The target is bacterial 3-oxoacyl-[acyl-carrier-protein] reductase, FabG.

Target sequence: MPKRALVTGANRGIGYGIAKGLLKEGLDVVIGARDASSGAEAAQQLQCGHIQLDVADLGSIERAIDDIGAIDVLVNNAGVLYEEPMLENPAHFEQSMQVMLHGPFHLIRRVAPSMAEKQYGRIVNVSSEWGSFAQGLEAPPGPYGVAKAALNALTLALARELPSSVKINAMCPGWVATEMGGSSAPLSVEQGADTAVWLATLDDDGPTGGFFQNRHHIGW

Starting binder sequence: SNNPNAGALVRIAIDMPDNLKGNVVVLIKIKVERQGKEETYYIIMKASAKDTDKEILAEALEEIKDTLKEKAGFTDEDVEMLGLSV

A model of the two together, with the target as the first chain:
């Protein structure tokens, strides 16, 4: 039986690229999207399942997981970005935390018990360099970096509580690197998604509790 | 030619989170390493949620090229030599 994956915020962007990569790896993929119609369009393009899922809404999470049932792979990719200075709009701070911290927490809470019972799970939290203390939190204004730093902390802390058979890791979308006179350097969502696909398909001896970019461990 | 940008290494990271209300906010981080120094440039870009990912990335590429020329001192020829594409 193929492994079953849920990818949140997967109607476009990095989440869509992750879903596509997991399908190429032979997984049974369900994409989640807050907007049901764009989710259905993306699922038709990918030829996979889809479900309406607003990760900021606990009722939506409960209904979605009840419908999907047991999953082997959870990719928490849903995100929002508010560019205004953080103190200017407390509702944007609250929404950022709901989407990028609370949502992943509640989804993990719902899926991790089954993963532990069957002794297999892969949880990938799509984070950002902008949430990295090792990189100095060089984020632009707004709550995005704070929410991603919190998601990093959640990842590390939960890795210590989950059995070794249930792996949980965070990642950043990958860097594109080029130099003068070098080879072609394409920008694509697939390149940004690659590390998440790798973390979602780890063998049993793969890492847990780590932060990765371009398949390499990076500092928090 | 004594080009100060010869051998420059350019790294680009793009965050493209799902967004609300018909637009997308894209964060772009550019690191330029040349002559033993590293400089970082940030772009916050708005795009229409009606645009495809490829169209949004094409718009981002133009912002990156403009930033390299306007802030990092790259010429048109320098940018072309980086081989960036969508």
């Amino acid at each position: 039986m193929p492994k079953r994956a849920l990818v949140t915020g997967a109607n476009r962007g990095i989440g869509y690229g992750i879903a596509k990569g997991l399908l190429k790896e032979g997984l049974d993929v369900v994409i989640g999207a807050r907007d049901a119609s764009s989710g259905a369009e993306a699922a038709q393009q990918l030829q996979c399942g889809h479900i309406q899922l607003d990760v900021a809404d606990l009722g939506s999470i409960e209904r979605a997981i009840d419908d999907i049932g047991a999953i082997d792979v959870l990719v928490n990719n849903a995100g929002v970005l508010y560019e205004e200075p953080m103190l200017e709009n407390p509702a944007h701070f609250e929404q950022s935390m709901q989407v990028m911290l609370h949502g992943p927490f509640h989804l993990i809470r719902r899926v991790a018990p089954s993963m532990a019972e069957k002794q297999y799970g892969r949880i990938v939290n799509v984070s950002s360099e902008w949430g990295s203390f090792a990189q100095g939190l060089e984020a632009p204004p707004g709550p995005y970096g704070v929410a991603k730093a919190a998601l990093n902390a959640l990842t590390l802390a939960l890795a210590r509580e989950l059995p070794s058979s249930v792996k949980i890791n965070a990642m950043c979308p990958g860097w594109v690197a080029t130099e003068m006179g070098g080879s072609s350097a394409p920008l694509s969502v697939e390149q940004g998604a690659d590390t998440a696909v790798w973390l979602a398909t780890l063998d049993d001896d793969g890492p847990t509790g780590g932060f990765f970019q371009n398949r390499h461990h990076i500092g928090w | 030619s004594n080009n100060p940008n010869a051998g420059a290494l350019v790294r680009i990271a793009i965050d493209m989170p799902d967004n609300l209300k018909g637009n997308v906010v894209v964060l772009i981080k550019i690191k330029v390493e040349r002559q033993g120094k590293e400089e970082t440039y940030y772009i916050i870009m708005k795009a229409s949620a009606k645009d495809t990912d490829k169209e949004i990335l094409a718009e981002a590429l133009e912002e990156i090229k403009d930033t390299l020329k306007e802030k990092a001192g790259f010429t048109d020829e320098d940018v072309e030599m980086l081989g960036l594409s969508v």

All structures and binding effects here are computed predictions, and laboratory measurements could tell a different story.

The first variant, D18A+D53S, is predicted to be harmless but brings no gain. Binder D18 hydrogen-bonds to target G79 backbone to backbone, which alanine does equally well. In the binder's first helix, D53 forms a salt bridge with target R12, bonds to the backbone of target G13 and rests against target V189, whereas serine only grazes the surface. Those contacts appear dispensable here. The starting sequence remains the working design.

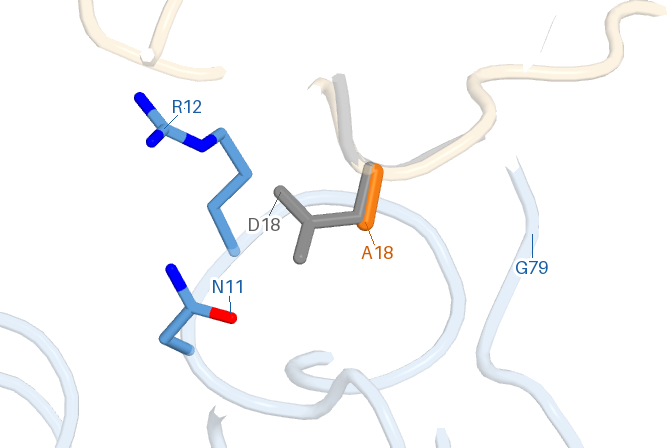
Binder mutation D18A, with the old side chain gray, the new one orange, and target N11, R12 and G79 blue. Dashes in these pictures mark polar contacts in a single prediction; only those that persist from model to model count as bonds in the text.

R11Y+Y42L+G83W is predicted to weaken binding greatly. In the working design, binder R11 lies against target W175 and A177, binder Y42 meets target W130 and E138, and binder G83 pairs its backbone with target A185. The variant cannot be placed reliably, so its contacts are unknown. Tryptophan may be too bulky for a loop position held by glycine, but any of the mutations could be responsible.

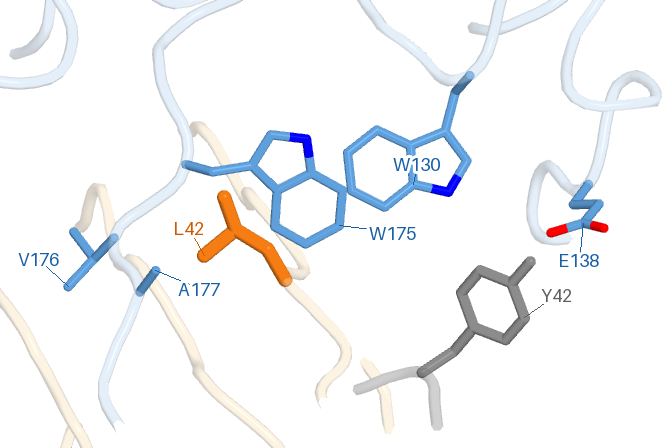
Binder Y42L with target W130, E138 and W175, the variant overlaid on the earlier pose.

With Y42L+D53E, the modelled interface deteriorates. On the binder's third strand, leucine keeps contact with target W130 and reaches P140, but has no hydroxyl to bond with target E138. Glutamate at binder position 53 preserves the charge yet loses the salt bridge to target R12 and the bond to G13. Since serine was tolerated there, losing the tyrosine is a plausible cause, although the longer glutamate may carry its own cost.

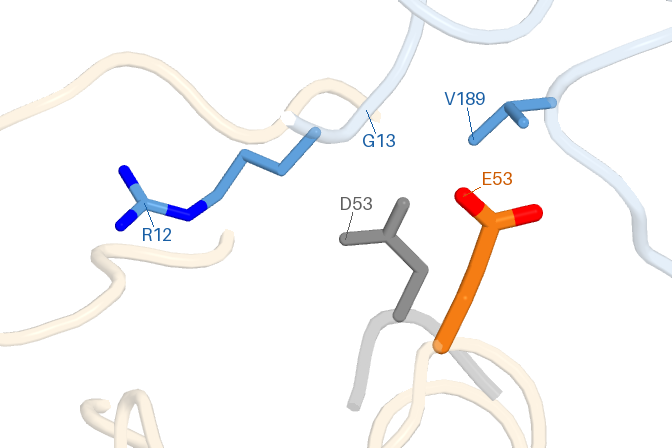
Binder D53E beside target R12, G13 and V189.

I12Q+K46I+L82R is predicted to be very harmful. Binder I12, on the first strand, normally pairs its backbone with target V176. Binder K46 forms a salt bridge with target E83, and binder L82, in the second helix, lies along target T178 to M180. The variant makes two hydrophobic positions polar and removes the lysine's charge, but it yields no trustworthy complex to show which matters.

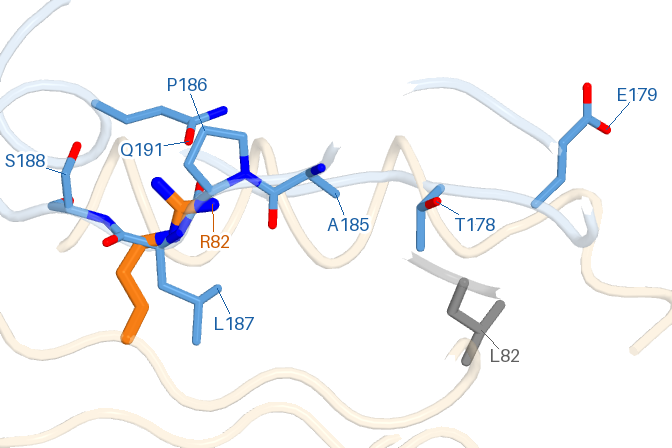
Binder L82R near target T178, E179 and L187, with the variant superimposed on the earlier pose.

The modelled interface deteriorates sharply with I12H+K31R+V86A, and again the binder's placement is uncertain. Binder K31 and V86 originally only brush target Q135 and L187, respectively. Suspicion therefore falls on binder position 12, where a polar ring might disturb the strand pairing with target V176.

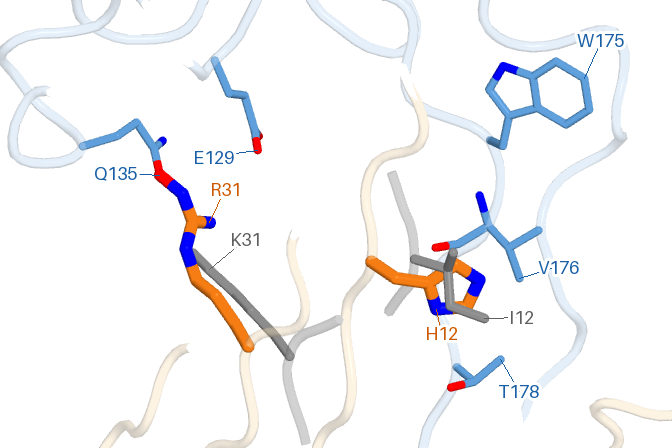
Binder I12H+K31R with target Q135, W175 and V176.

I12T+V25L is also predicted to weaken binding severely, leaving no dependable structure to inspect. Threonine retains isoleucine's branching near the backbone but adds a hydroxyl, while leucine enlarges a second-strand side chain that touches target L81. Three polar replacements of binder I12 have now accompanied large losses. This suggests a need for a hydrophobic residue, though none was tested alone.

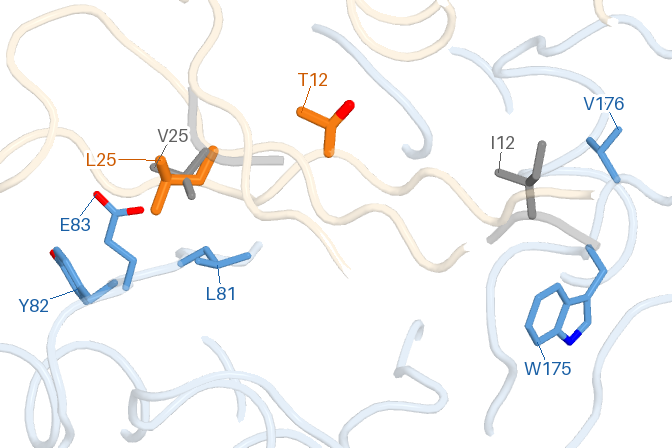
Binder I12T+V25L near target V176 and L81, with the variant placed on the earlier pose.

I12V+L27M+D53N leaves predicted binding essentially unchanged. Binder V12 keeps the backbone bond to target V176 and touches target L187, consistent with a hydrophobic preference. Binder M27 still sits among target L81, W130 and Y144 but misses P140. Binder N53 retains the bond to target G13 without the salt bridge to R12, which now pairs with binder D18. None of these mutations is kept at this point.

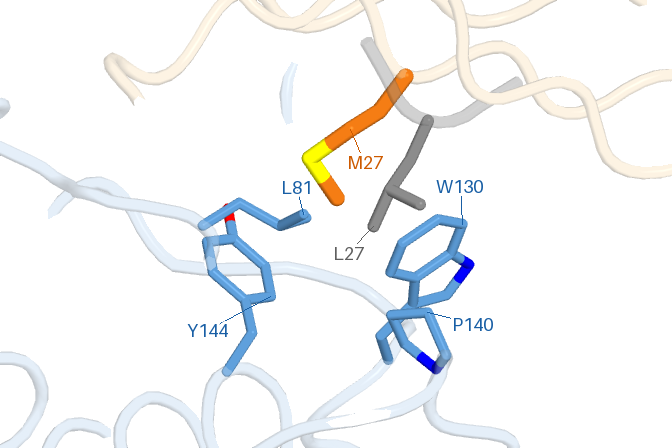
Binder L27M among target L81, W130, P140 and Y144.

With I12V+D15E+L82A, the modelled interface improves. Binder D15, on the first strand, hydrogen-bonds to target S128 and Y144. Glutamate, longer by one methylene, preserves those bonds while also fitting against target S128 and P173, so it may fill this site better. Binder V12 again reaches target L187. Binder A82 gives up leucine's side-chain contacts but keeps the backbone bond to target T178. This comparison cannot divide the credit, and all three mutations enter the working design.

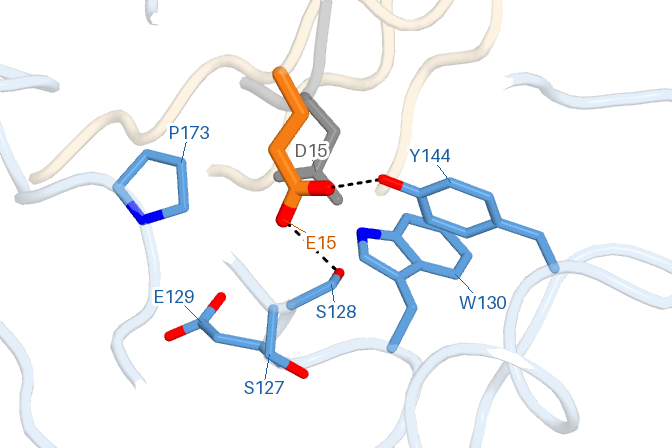
Binder D15E with target S128, Y144 and P173.

Adding A13L+D51K is predicted to strengthen binding. Binder A13 touches only target W175, whereas leucine extends to target E129 as well, plausibly covering more of the surface around the tryptophan ring. Binder position 51, in a loop, bonds to target R12 through its backbone both before and after the charge reversal. The contacts thus point toward leucine, although lysine's effect is not separated from it. Both mutations are carried forward.

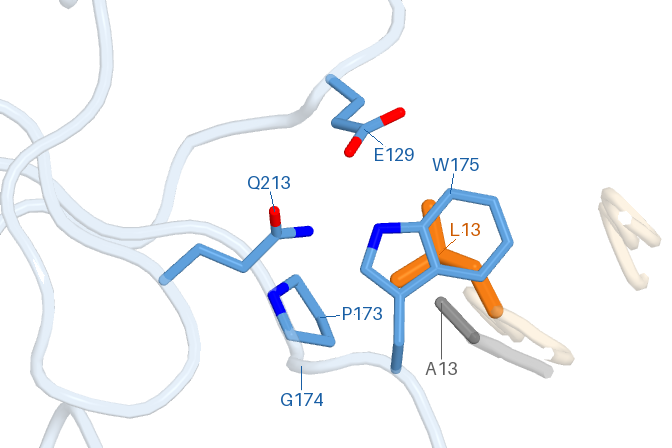
Binder A13L beside target E129 and W175.

V12I+A82L, which restores two original residues, is predicted to be harmless, with no real advantage. Binder I12 keeps its backbone pairing but loses touch with target L187, and binder L82 regains side-chain contact with target T178 and M180. Unless these effects cancel, both positions accept either residue, making D15E the likeliest source of the gain when those three mutations arrived together. The working design retains V12 and A82.

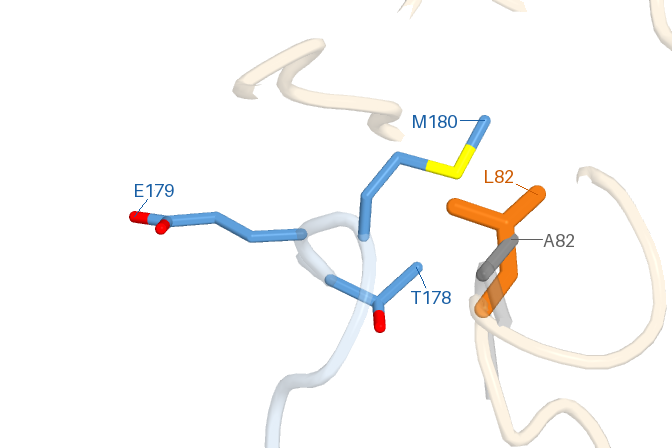
Binder A82L alongside target T178, E179 and M180.

V12I+E15D+Y42K is predicted to be harmful. Binder D15 still bonds to target S128 and Y144, but loses glutamate's close fit against target S128 and P173. Binder K42 replaces a hydrogen bond to target E138 with a salt bridge, and binder I12 keeps valine's contacts. Shortening residue 15 is a reasonable explanation: the same hydrogen-bond partners do not guarantee an equally good fit.

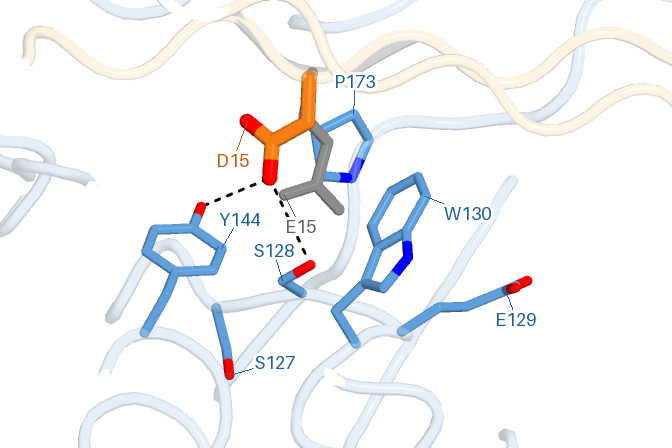
Binder E15D with target S128, W130, Y144 and P173.

Under L27I+I44V+I64V, the modelled interface deteriorates markedly. Binder I27 loses target P140 while keeping L81, W130 and Y144. Binder V44 makes firmer contact with target E83 and P140, and binder V64 loses a marginal contact with target L187. Elsewhere, the salt bridge from binder K29 to target E138 disappears, as does the backbone bond from binder G83 to target A185. These changes hardly explain so large a loss; altered packing within the binder is one possibility.

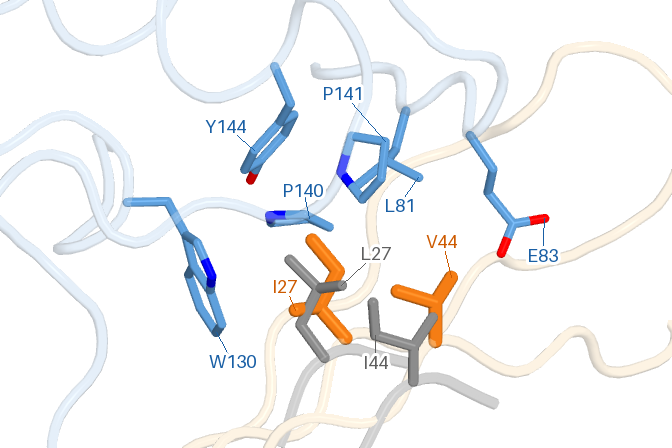
Binder L27I+I44V near target L81, E83, W130 and P140.

L13V+I14L+V24E is predicted to weaken binding. The shorter binder V13 keeps target W175 but no longer reaches E129, and leucine at binder position 14 loosens isoleucine's contact with target L187. Binder E24 gains a salt bridge to target R12, yet the variant still fares worse. Poorer packing along the first strand may outweigh the new charge pair.

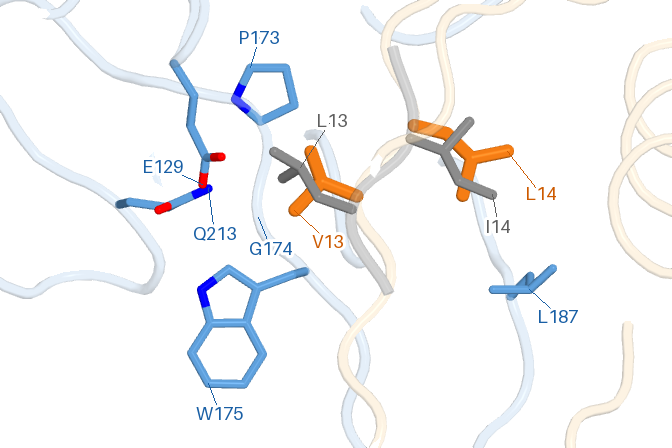
Binder L13V+I14L with target E129, W175 and L187.

P17R+Y42K has little net effect on predicted binding and is not adopted. Binder P17 sits in a loop against target L81 and Y144. Arginine keeps these contacts and adds hydrogen bonds to target N77 and Y144, but brings its positive charge near target K148, which may offset the benefit. Binder K42 scarcely reaches target E138 this time. Its tolerance here adds some support for blaming E15D in the earlier variant containing Y42K.

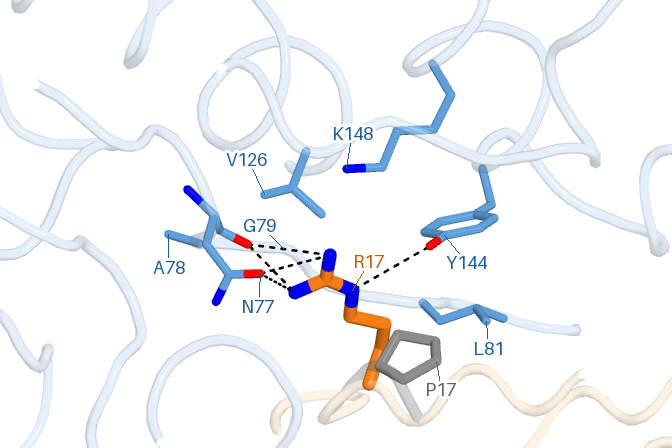
Binder P17R among target N77, L81, Y144 and K148.

G7L+M16D is predicted to be strongly harmful. Both binder positions lie in loops with only light target contact beforehand. Leucine now leans on target E179, while aspartate leaves methionine's place near target G13 and V189 and skims G79. The binder shifts, breaking the backbone bonds from its A8 and V10 to target M180 and T178. Either lost glycine flexibility or the added charge could drive this movement, so light contact does not make a position safe to change.

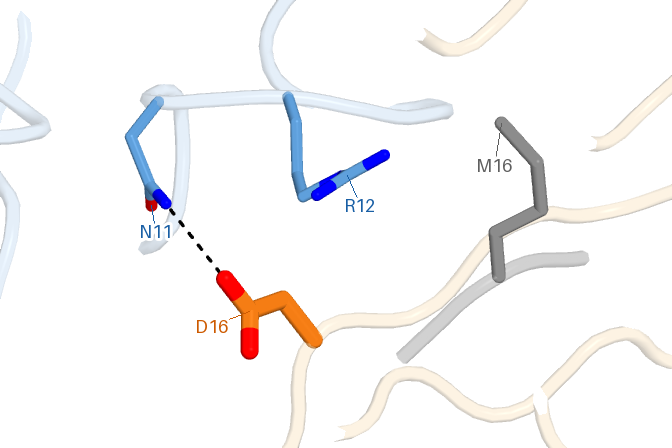
Binder M16D near target N11 and R12, with the old binder overlaid on the new pose.

The best design overall carries I12V+A13L+D15E+D51K+L82A. Together these mutations are predicted to strengthen binding greatly over the start, and the interface is modelled with confidence.

Final binder sequence: SNNPNAGALVRVLIEMPDNLKGNVVVLIKIKVERQGKEETYYIIMKASAKKTDKEILAEALEEIKDTLKEKAGFTDEDVEMAGLSV

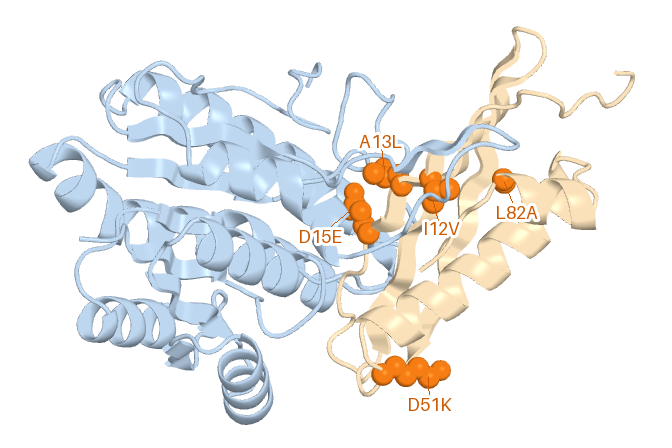
The final complex, with the target pale blue, the binder pale orange, and side chains that differ from the start shown as orange spheres.

Against FabG, the predictions favor a binder whose A8, V10 and V12 pair through the backbone with target M180, T178 and V176, supported by backbone bonds from binder residues 81 to 83 and 85. Along the binder's first strand, they favor valine or isoleucine at 12, leucine at 13 against target W175 and E129, and isoleucine at 14 against target L187. The best-supported gain is glutamate at binder position 15, which bonds to target S128 and Y144 while reaching P173. Binder L27, among the target's hydrophobic L81, W130, P140 and Y144, is worth retaining, as is binder Y42 beside target E138. Binder positions 18, 53 and 82 appear more forgiving of smaller side chains.

The predictions argue against polar residues at binder position 12, shorter ones at 13 and 15, and reshaping 27, 44 and 64 together. They also discourage bulky replacements for binder G7 and G83 and an aspartate at 16. Each of these cautions comes from mutations made in combination, so it holds more firmly for the variant than for any single residue.